Our target is a response regulator transcription factor from an Anaerolineae bacterium, possibly a single domain of it: MSKVRVILADNESQVRQALHILLDHEMNMLVVGEASDAESLVEQTQISLPDLVLLDWELPGLSPTDPLSTLRSTCPNLQVIALSDWPGGQRQAIKAGANAFVSKVDSPERLLNALHAMDTKIKNS

The starting binder was: MKWKKAIKFIEEQLRKVNPKFPKVIMFGSSDFELFVKDGNVYIKKDGKEELLLTPEDIKELIKGEEPSIIKLLGYTFLWFSLKKNRLLILAIKN

Here is the predicted structure of the unmutated complex.
């Protein structure tokens, strides 16, 4: 049984802790790394070769114009769920290459729904 | 979806203690309802209603450095006090 391998990228450790608990308890996914900034995210992606990143769209050090290209140079099929405090950022995040967008301040089921859809997508590929 | 009114009520109670307390972030299960009755927050699932938080309980959620844990009706609620006057609520099914 192959679990989806996930990196948690957010500059706040308590947010990463909450996401870890959520994934362990509600999803059959494995956290393989954590990052608090873009530089460490690149490093963790190279080390663990994840399937999925839960990425705070305001993560320190992300390029404003091309935030995902470096990650995908290492992992071309990397899936990215963008998380944001700004519910209006969806269009920009998807245009920048995120595979899904979830507002942190809107609806709690949206993250779980996105995770389930991503689990199905990755396991069918 | 009835979470939004309960969340706004929680934010209002927190702002009575700290007017700069701005946001509640939520992740987790959504197959129950949260609603406000008689000034308190209740959880509803499968026809059962139970008291989740009083205003006094809400004020206590932001005082600890460890997550607060509440278990009701088959769910575990975890509450994380974040930097910059934010609260994260995680709801998971037991």

Every structure and every effect on binding described here was computed, and none was measured.

Arg86Leu was predicted to impair binding severely. On the binder's seventh strand, Arg86 had formed a salt bridge with the target's Glu12. Leucine, shorter and uncharged, found no lasting partner. The binder shifted, and its Phe80, Leu82 and Ile92 also lost contacts, suggesting that the charge pair helped position it. The starting design remained the incumbent, our best so far.

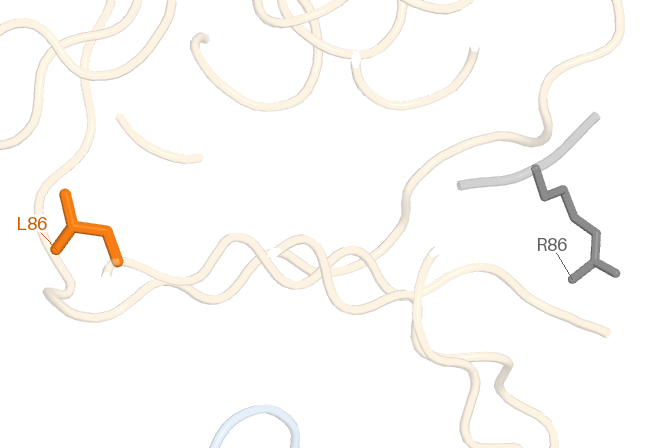
Arg86Leu is shown with the old binder laid onto the new pose, the old side chain gray and the new orange, and no target residue, otherwise blue, near enough to draw. Throughout, dashed lines are the polar contacts of just the one model drawn; the discussion ignores those that don't recur across predictions.

With Phe27Ile, the binder's modelled hold on the target was about the same, and the incumbent stayed. The first-strand phenylalanine had rested against the target's Leu19, Lys104 and Leu111, whereas the smaller isoleucine only grazed that patch. New hydrogen bonds from the adjoining binder loop to the target's Pro108 and Glu109 may have compensated.

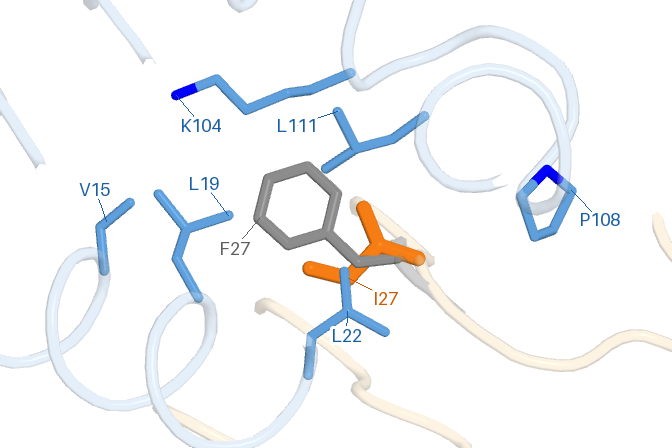
Phe27Ile is shown with target residues including Leu19, Lys104 and Leu111.

The Met1Tyr variant's computed affinity was roughly that of the incumbent. The binder's terminal methionine had just brushed the target's Ser107, while tyrosine lay against Asp106, Ser107 and Pro108. Extra contact need not bring a benefit, and methionine was retained.

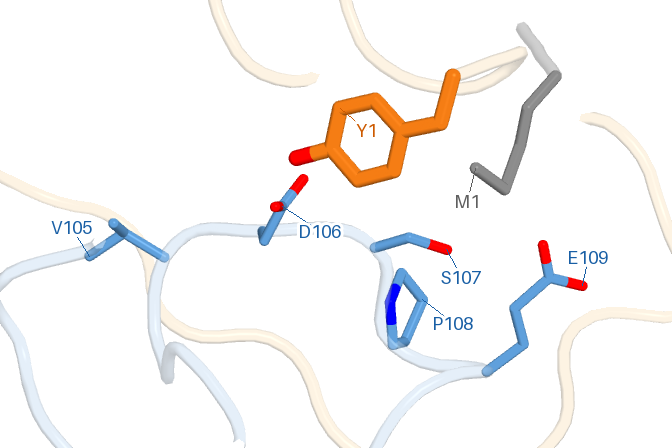
Met1Tyr appears beside the target's loop around Asp106, Ser107 and Pro108.

Leu90Phe/Lys93His greatly impaired predicted binding and was dropped. On the binder's seventh strand, Leu90 had nestled against the target's helical Ala18, Ile21 and Leu22, and the backbone of binder Lys93 had hydrogen-bonded to target Glu26. The variant could not be placed reliably, and this pair alone could not tell us which substitution was responsible.

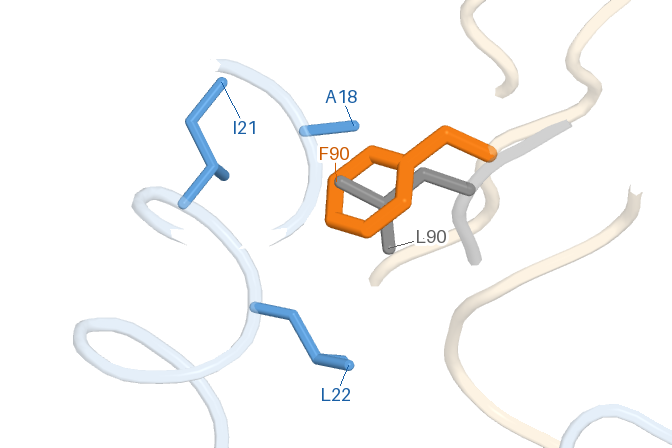
Leu90Phe is drawn with the target's Ala18, Ile21 and Leu22.

With Trp3Tyr, the predicted hold was essentially unchanged. In the binder's opening loop, tyrosine preserved tryptophan's contact with the target's Pro108, reached Ser107 and hydrogen-bonded to Glu109. Either aromatic ring seemed to suit the proline surface, and the incumbent kept tryptophan.

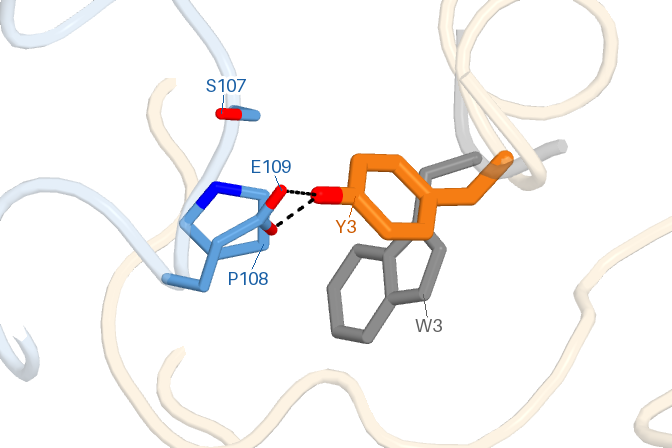
Trp3Tyr is shown with the target's Ser107, Pro108 and Glu109.

The Ile25Val/Ser81Met variant's expected affinity was lower than the incumbent's, so it was set aside. On the binder's first strand, valine still met the target's Lys104, and on the sixth, methionine skimmed target Gln14 as serine had. Elsewhere, binder Ile92 lost touch with target Glu26 while other contacts formed. These changes did not clearly explain the decline.

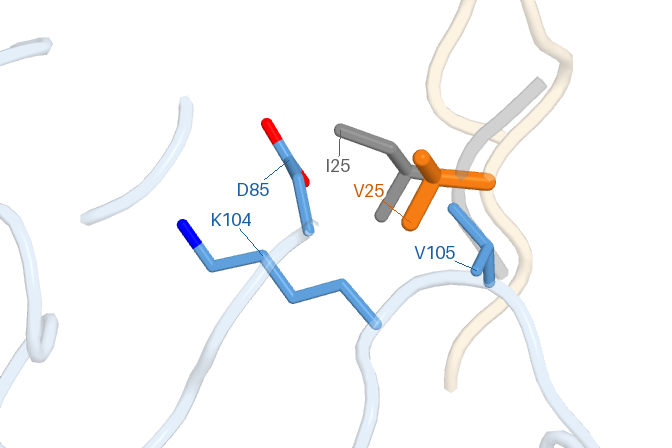
Ile25Val appears with the target's Asp85, Lys104 and Val105.

Met26Phe made little difference to predicted binding and was not adopted. Both hydrophobic side chains at this first-strand position leaned on the target's Pro108. A backbone hydrogen bond to target Lys104 disappeared and binder Trp3 gained contact with target Ser107, with no evident net effect.

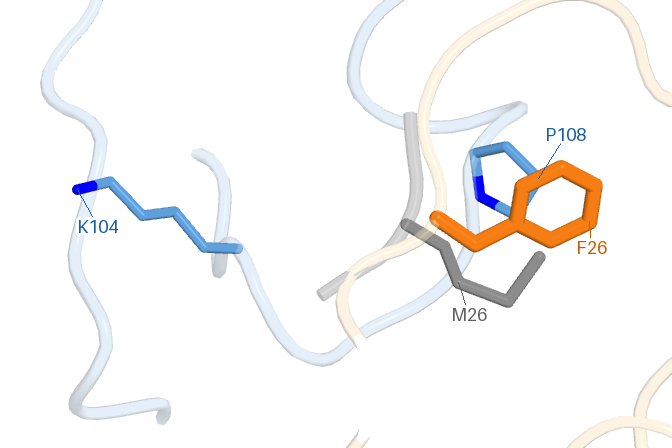
Met26Phe is drawn beside the target's Lys104 and Pro108.

With Ser29Pro/Ser81Pro, the modelled hold tightened, and this variant became the incumbent. Both serines had made only glancing contact. Now the binder's loop residue Pro29 settled against target Leu112, and the backbone of its sixth-strand Pro81 hydrogen-bonded to target Gln14. Binder Gly28 also gained a backbone hydrogen bond with target Pro108. Proline offers a nonpolar ring and restricts the backbone, which may have steadied a favorable shape, though neither substitution was tested alone.

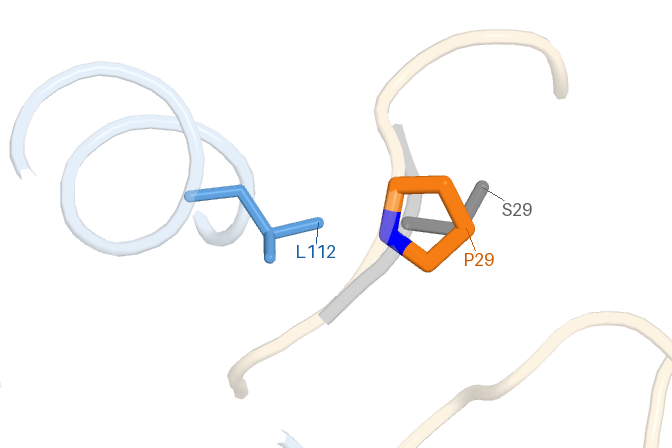
Ser29Pro is shown with the target's Leu112.

The Gly28Arg/Ala91Asp variant's computed affinity was far below the new incumbent's, and it was discarded. Binder Gly28 had supplied that bond to target Pro108, while Ala91, on the binder's seventh strand, had scarcely reached target Leu22. No dependable arrangement emerged. Crowding in the loop or a charge near a hydrophobic surface could each have contributed.

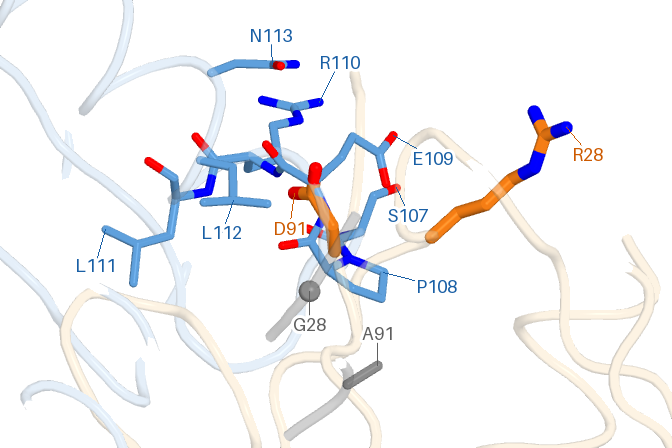
Gly28Arg/Ala91Asp is laid onto the earlier design's pose, beside the target's Ser107 through Asn113.

Met26Tyr was predicted to impair binding, so methionine stayed. Tyrosine still rested on the target's Pro108, but binder Gly28 lost its hydrogen bond to that residue, perhaps explaining the cost. Phenylalanine had been tolerated here before the prolines arrived, so the difference could reflect either tyrosine's hydroxyl or the altered binder.

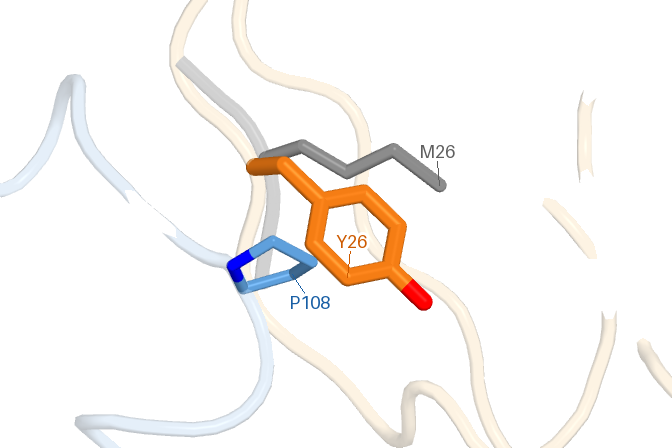
Met26Tyr appears next to the target's Pro108.

With Ile25Leu/Leu82Met, the predicted hold loosened, and neither was kept. Binder Leu25 reached the target's Val105 as well as Lys104. On the sixth strand, binder Met82 retained target Gln14 but traded Val15 for Glu12, and binder Lys83 lost a backbone hydrogen bond to that glutamate. Giving up a hydrophobic partner may have hurt, although the two substitutions' effects could not be separated.

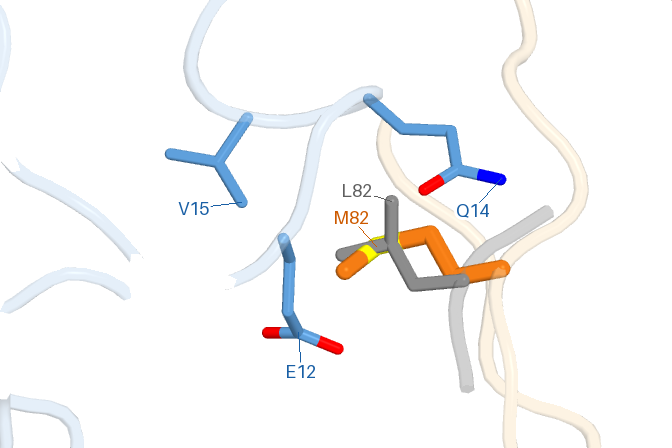
Leu82Met is drawn with the target's Glu12, Gln14 and Val15.

The Lys93Arg variant's expected affinity was higher, making it the incumbent. Near the binder's end, arginine preserved lysine's backbone hydrogen bond to the target's Glu26 and added packing and a salt bridge with it. Neighboring binder Ile92 also gained contact with target Leu22. Since the charge was unchanged, arginine's longer reach and broad guanidinium group probably made the difference.

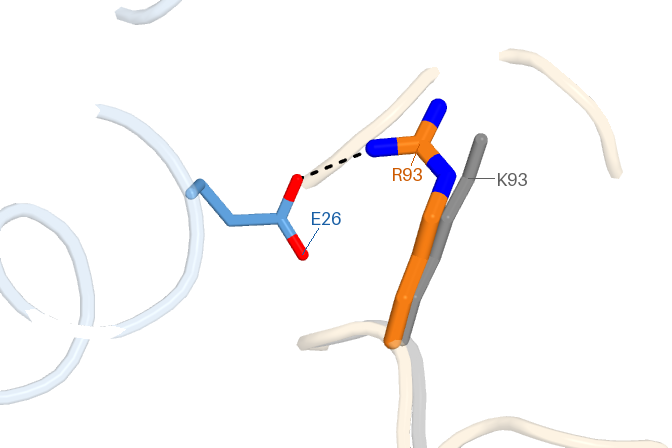
Lys93Arg is shown with the target's Glu26.

Leu88Phe/Arg93Lys sharply impaired modelled binding and was rejected. On the seventh strand, binder Leu88 had fitted against target Val15 and Ala18, and binder Arg93 had paired with target Glu26. The variant had no trustworthy placement. Restoring lysine by itself would merely have recreated the previous incumbent, so the further damage pointed to phenylalanine, probably too bulky against this helix.

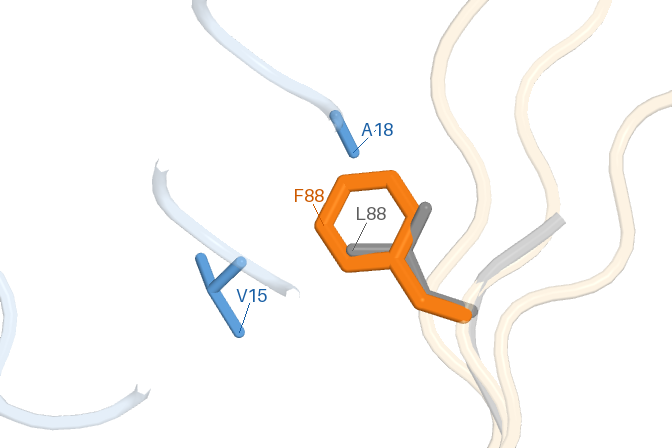
Leu88Phe appears with the target's Val15 and Ala18.

With Leu90Asp, the computed hold loosened drastically, and the incumbent stood. Leucine had covered the target's Ala18, Ile21 and Leu22, a nonpolar patch with nothing to compensate a carboxylate for leaving water. That mismatch was the likely cause, though the new complex was too uncertain to reveal contacts.

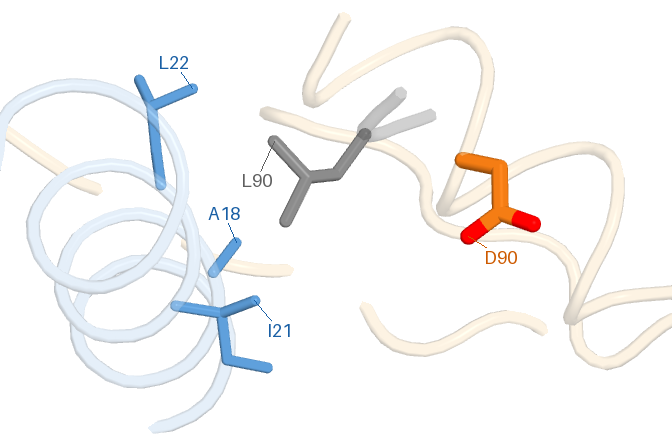
Leu90Asp is laid onto the earlier design's pose, with the target's Ala18, Ile21 and Leu22.

The Ile25Glu/Glu65Tyr variant's predicted affinity was much lower, and it went no further. Binder Ile25 had lain along target Lys104, and the binder's loop residue Glu65 had lightly touched target Gln14. The binder now sat differently, with neither replacement in steady contact. Putting glutamate where a lysine had been within reach did not secure a salt bridge.

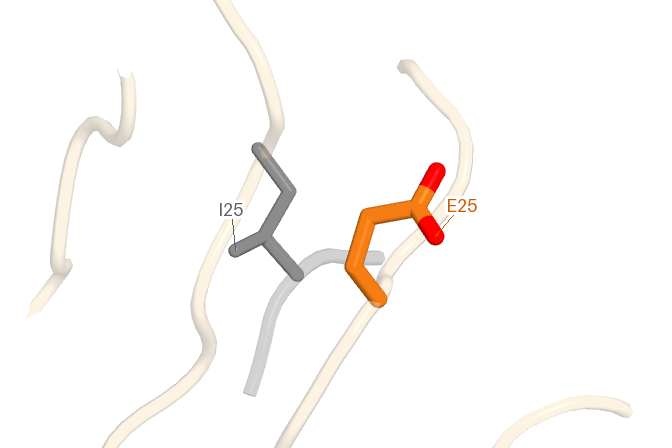
Ile25Glu is shown with the old binder laid onto the new pose and no target residue near enough to draw.

Phe80Trp/Leu88Tyr was predicted to weaken binding greatly and was left behind. The binder's sixth-strand Phe80 had covered the target's Gln14, Gln17 and Ala18, sharing the alanine with binder Leu88. Enlarging both left no credible bound arrangement. This fitted the earlier trouble with a ring at binder position 88, but left tryptophan's own effect unknown.

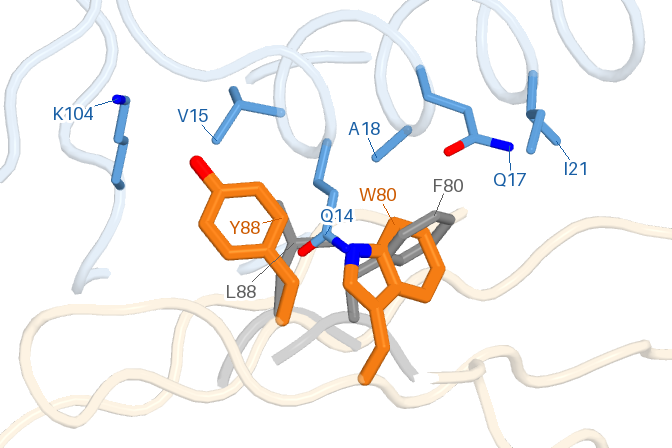
Phe80Trp/Leu88Tyr is drawn with target residues including Gln14, Val15, Gln17 and Ala18.

With Leu90Lys, the modelled hold became far looser, so leucine remained. Its packing against the target's Ala18, Ile21 and Leu22 gave way to a poorly defined complex. Despite lysine's long carbon chain, a positive charge seemed as unsuited to this patch as a negative one.

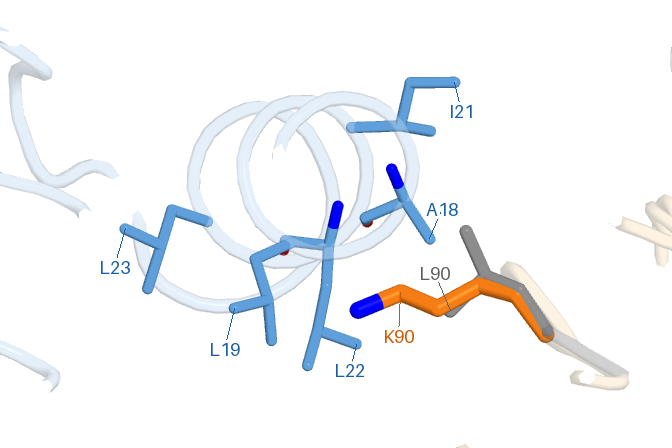
Leu90Lys is laid onto the earlier design's pose, near the target's Ala18, Ile21 and Leu22.

The Leu90Phe variant's computed affinity was far lower than the incumbent's, and it too was dropped. Again no reliable placement emerged, showing that this substitution could do the damage without Lys93His. Hydrophobicity alone was apparently insufficient at the target's Ala18, Ile21 and Leu22, where branched leucine probably fitted better than a large, flat ring.

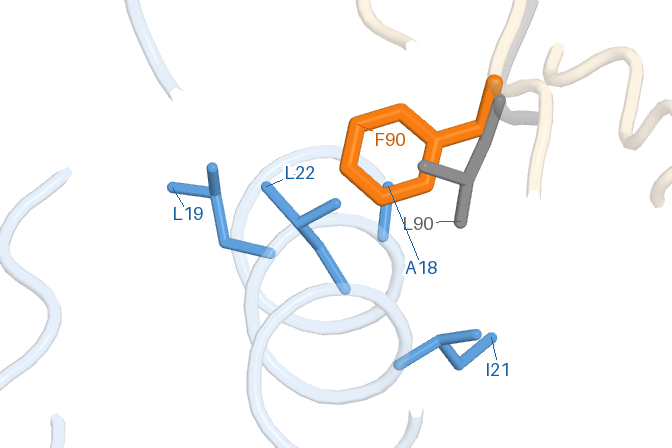
Leu90Phe appears with the target's Ala18, Leu19, Ile21 and Leu22.

Ile25Ala/Gly28Pro severely impaired predicted binding, leaving the incumbent in place. Alanine hardly reached the target's Lys104, isoleucine's former partner. Proline met target Leu22 and Leu112 but lacked glycine's backbone bond to Pro108, as expected of a residue with no amide hydrogen. Binder Ser30, Leu88 and Ile92 also lost contacts. Either substitution could have contributed.

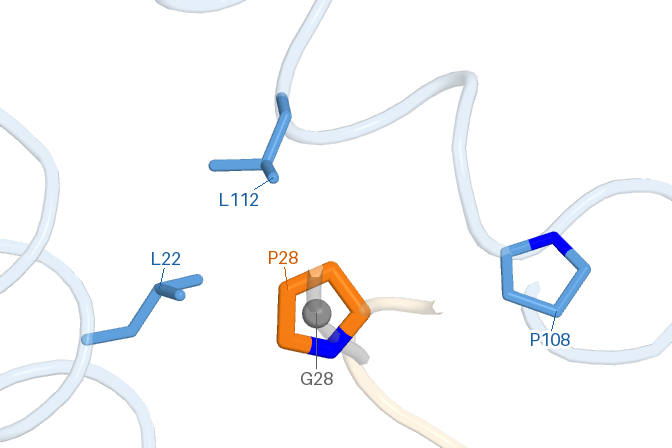
Gly28Pro is shown with the target's Leu22, Pro108 and Leu112.

The best design overall carried Ser29Pro/Ser81Pro/Lys93Arg, with a confidently modelled interface and better predicted binding than the start: MKWKKAIKFIEEQLRKVNPKFPKVIMFGPSDFELFVKDGNVYIKKDGKEELLLTPEDIKELIKGEEPSIIKLLGYTFLWFPLKKNRLLILAIRN

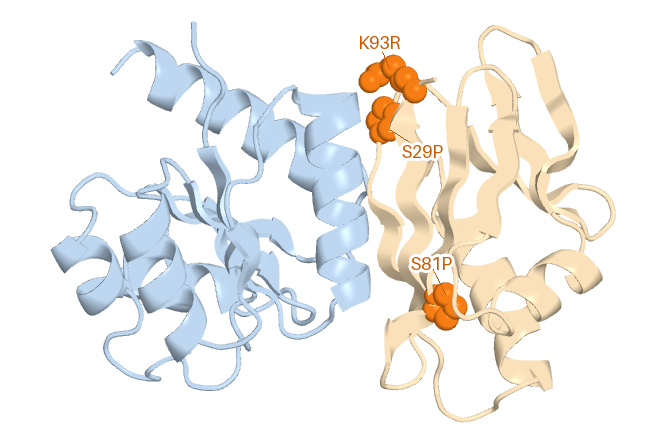
The whole final complex shows the target in pale blue and the binder in pale orange, with the Ser29Pro/Ser81Pro/Lys93Arg side chains as orange spheres.

So what does this target want? The predictions favored closely fitted hydrophobic side chains along its helix from Gln14 to Glu26, supplied by the binder's Phe80, Leu82, Leu88, Leu90 and Ile92. They also favored an arginine at each end of that strip, with binder Arg86 pairing with target Glu12 and Asp85, and binder Arg93 with target Glu26.

Across the target's Lys104 to Leu112, the preferred design offered nonpolar packing from binder Ile25, Met26 and Phe27, and a backbone hydrogen bond from Gly28. Prolines at binder positions 29 and 81 were favored as a pair, while positions 1, 3 and 27 tolerated the replacements tried.

The predictions argued against a charge or an aromatic ring at binder position 90, a ring at 88, tyrosine at 26, and losing the salt bridge at 86. Replacing binder Ile25 or Gly28 also looked risky, although those positions were only ever changed alongside another.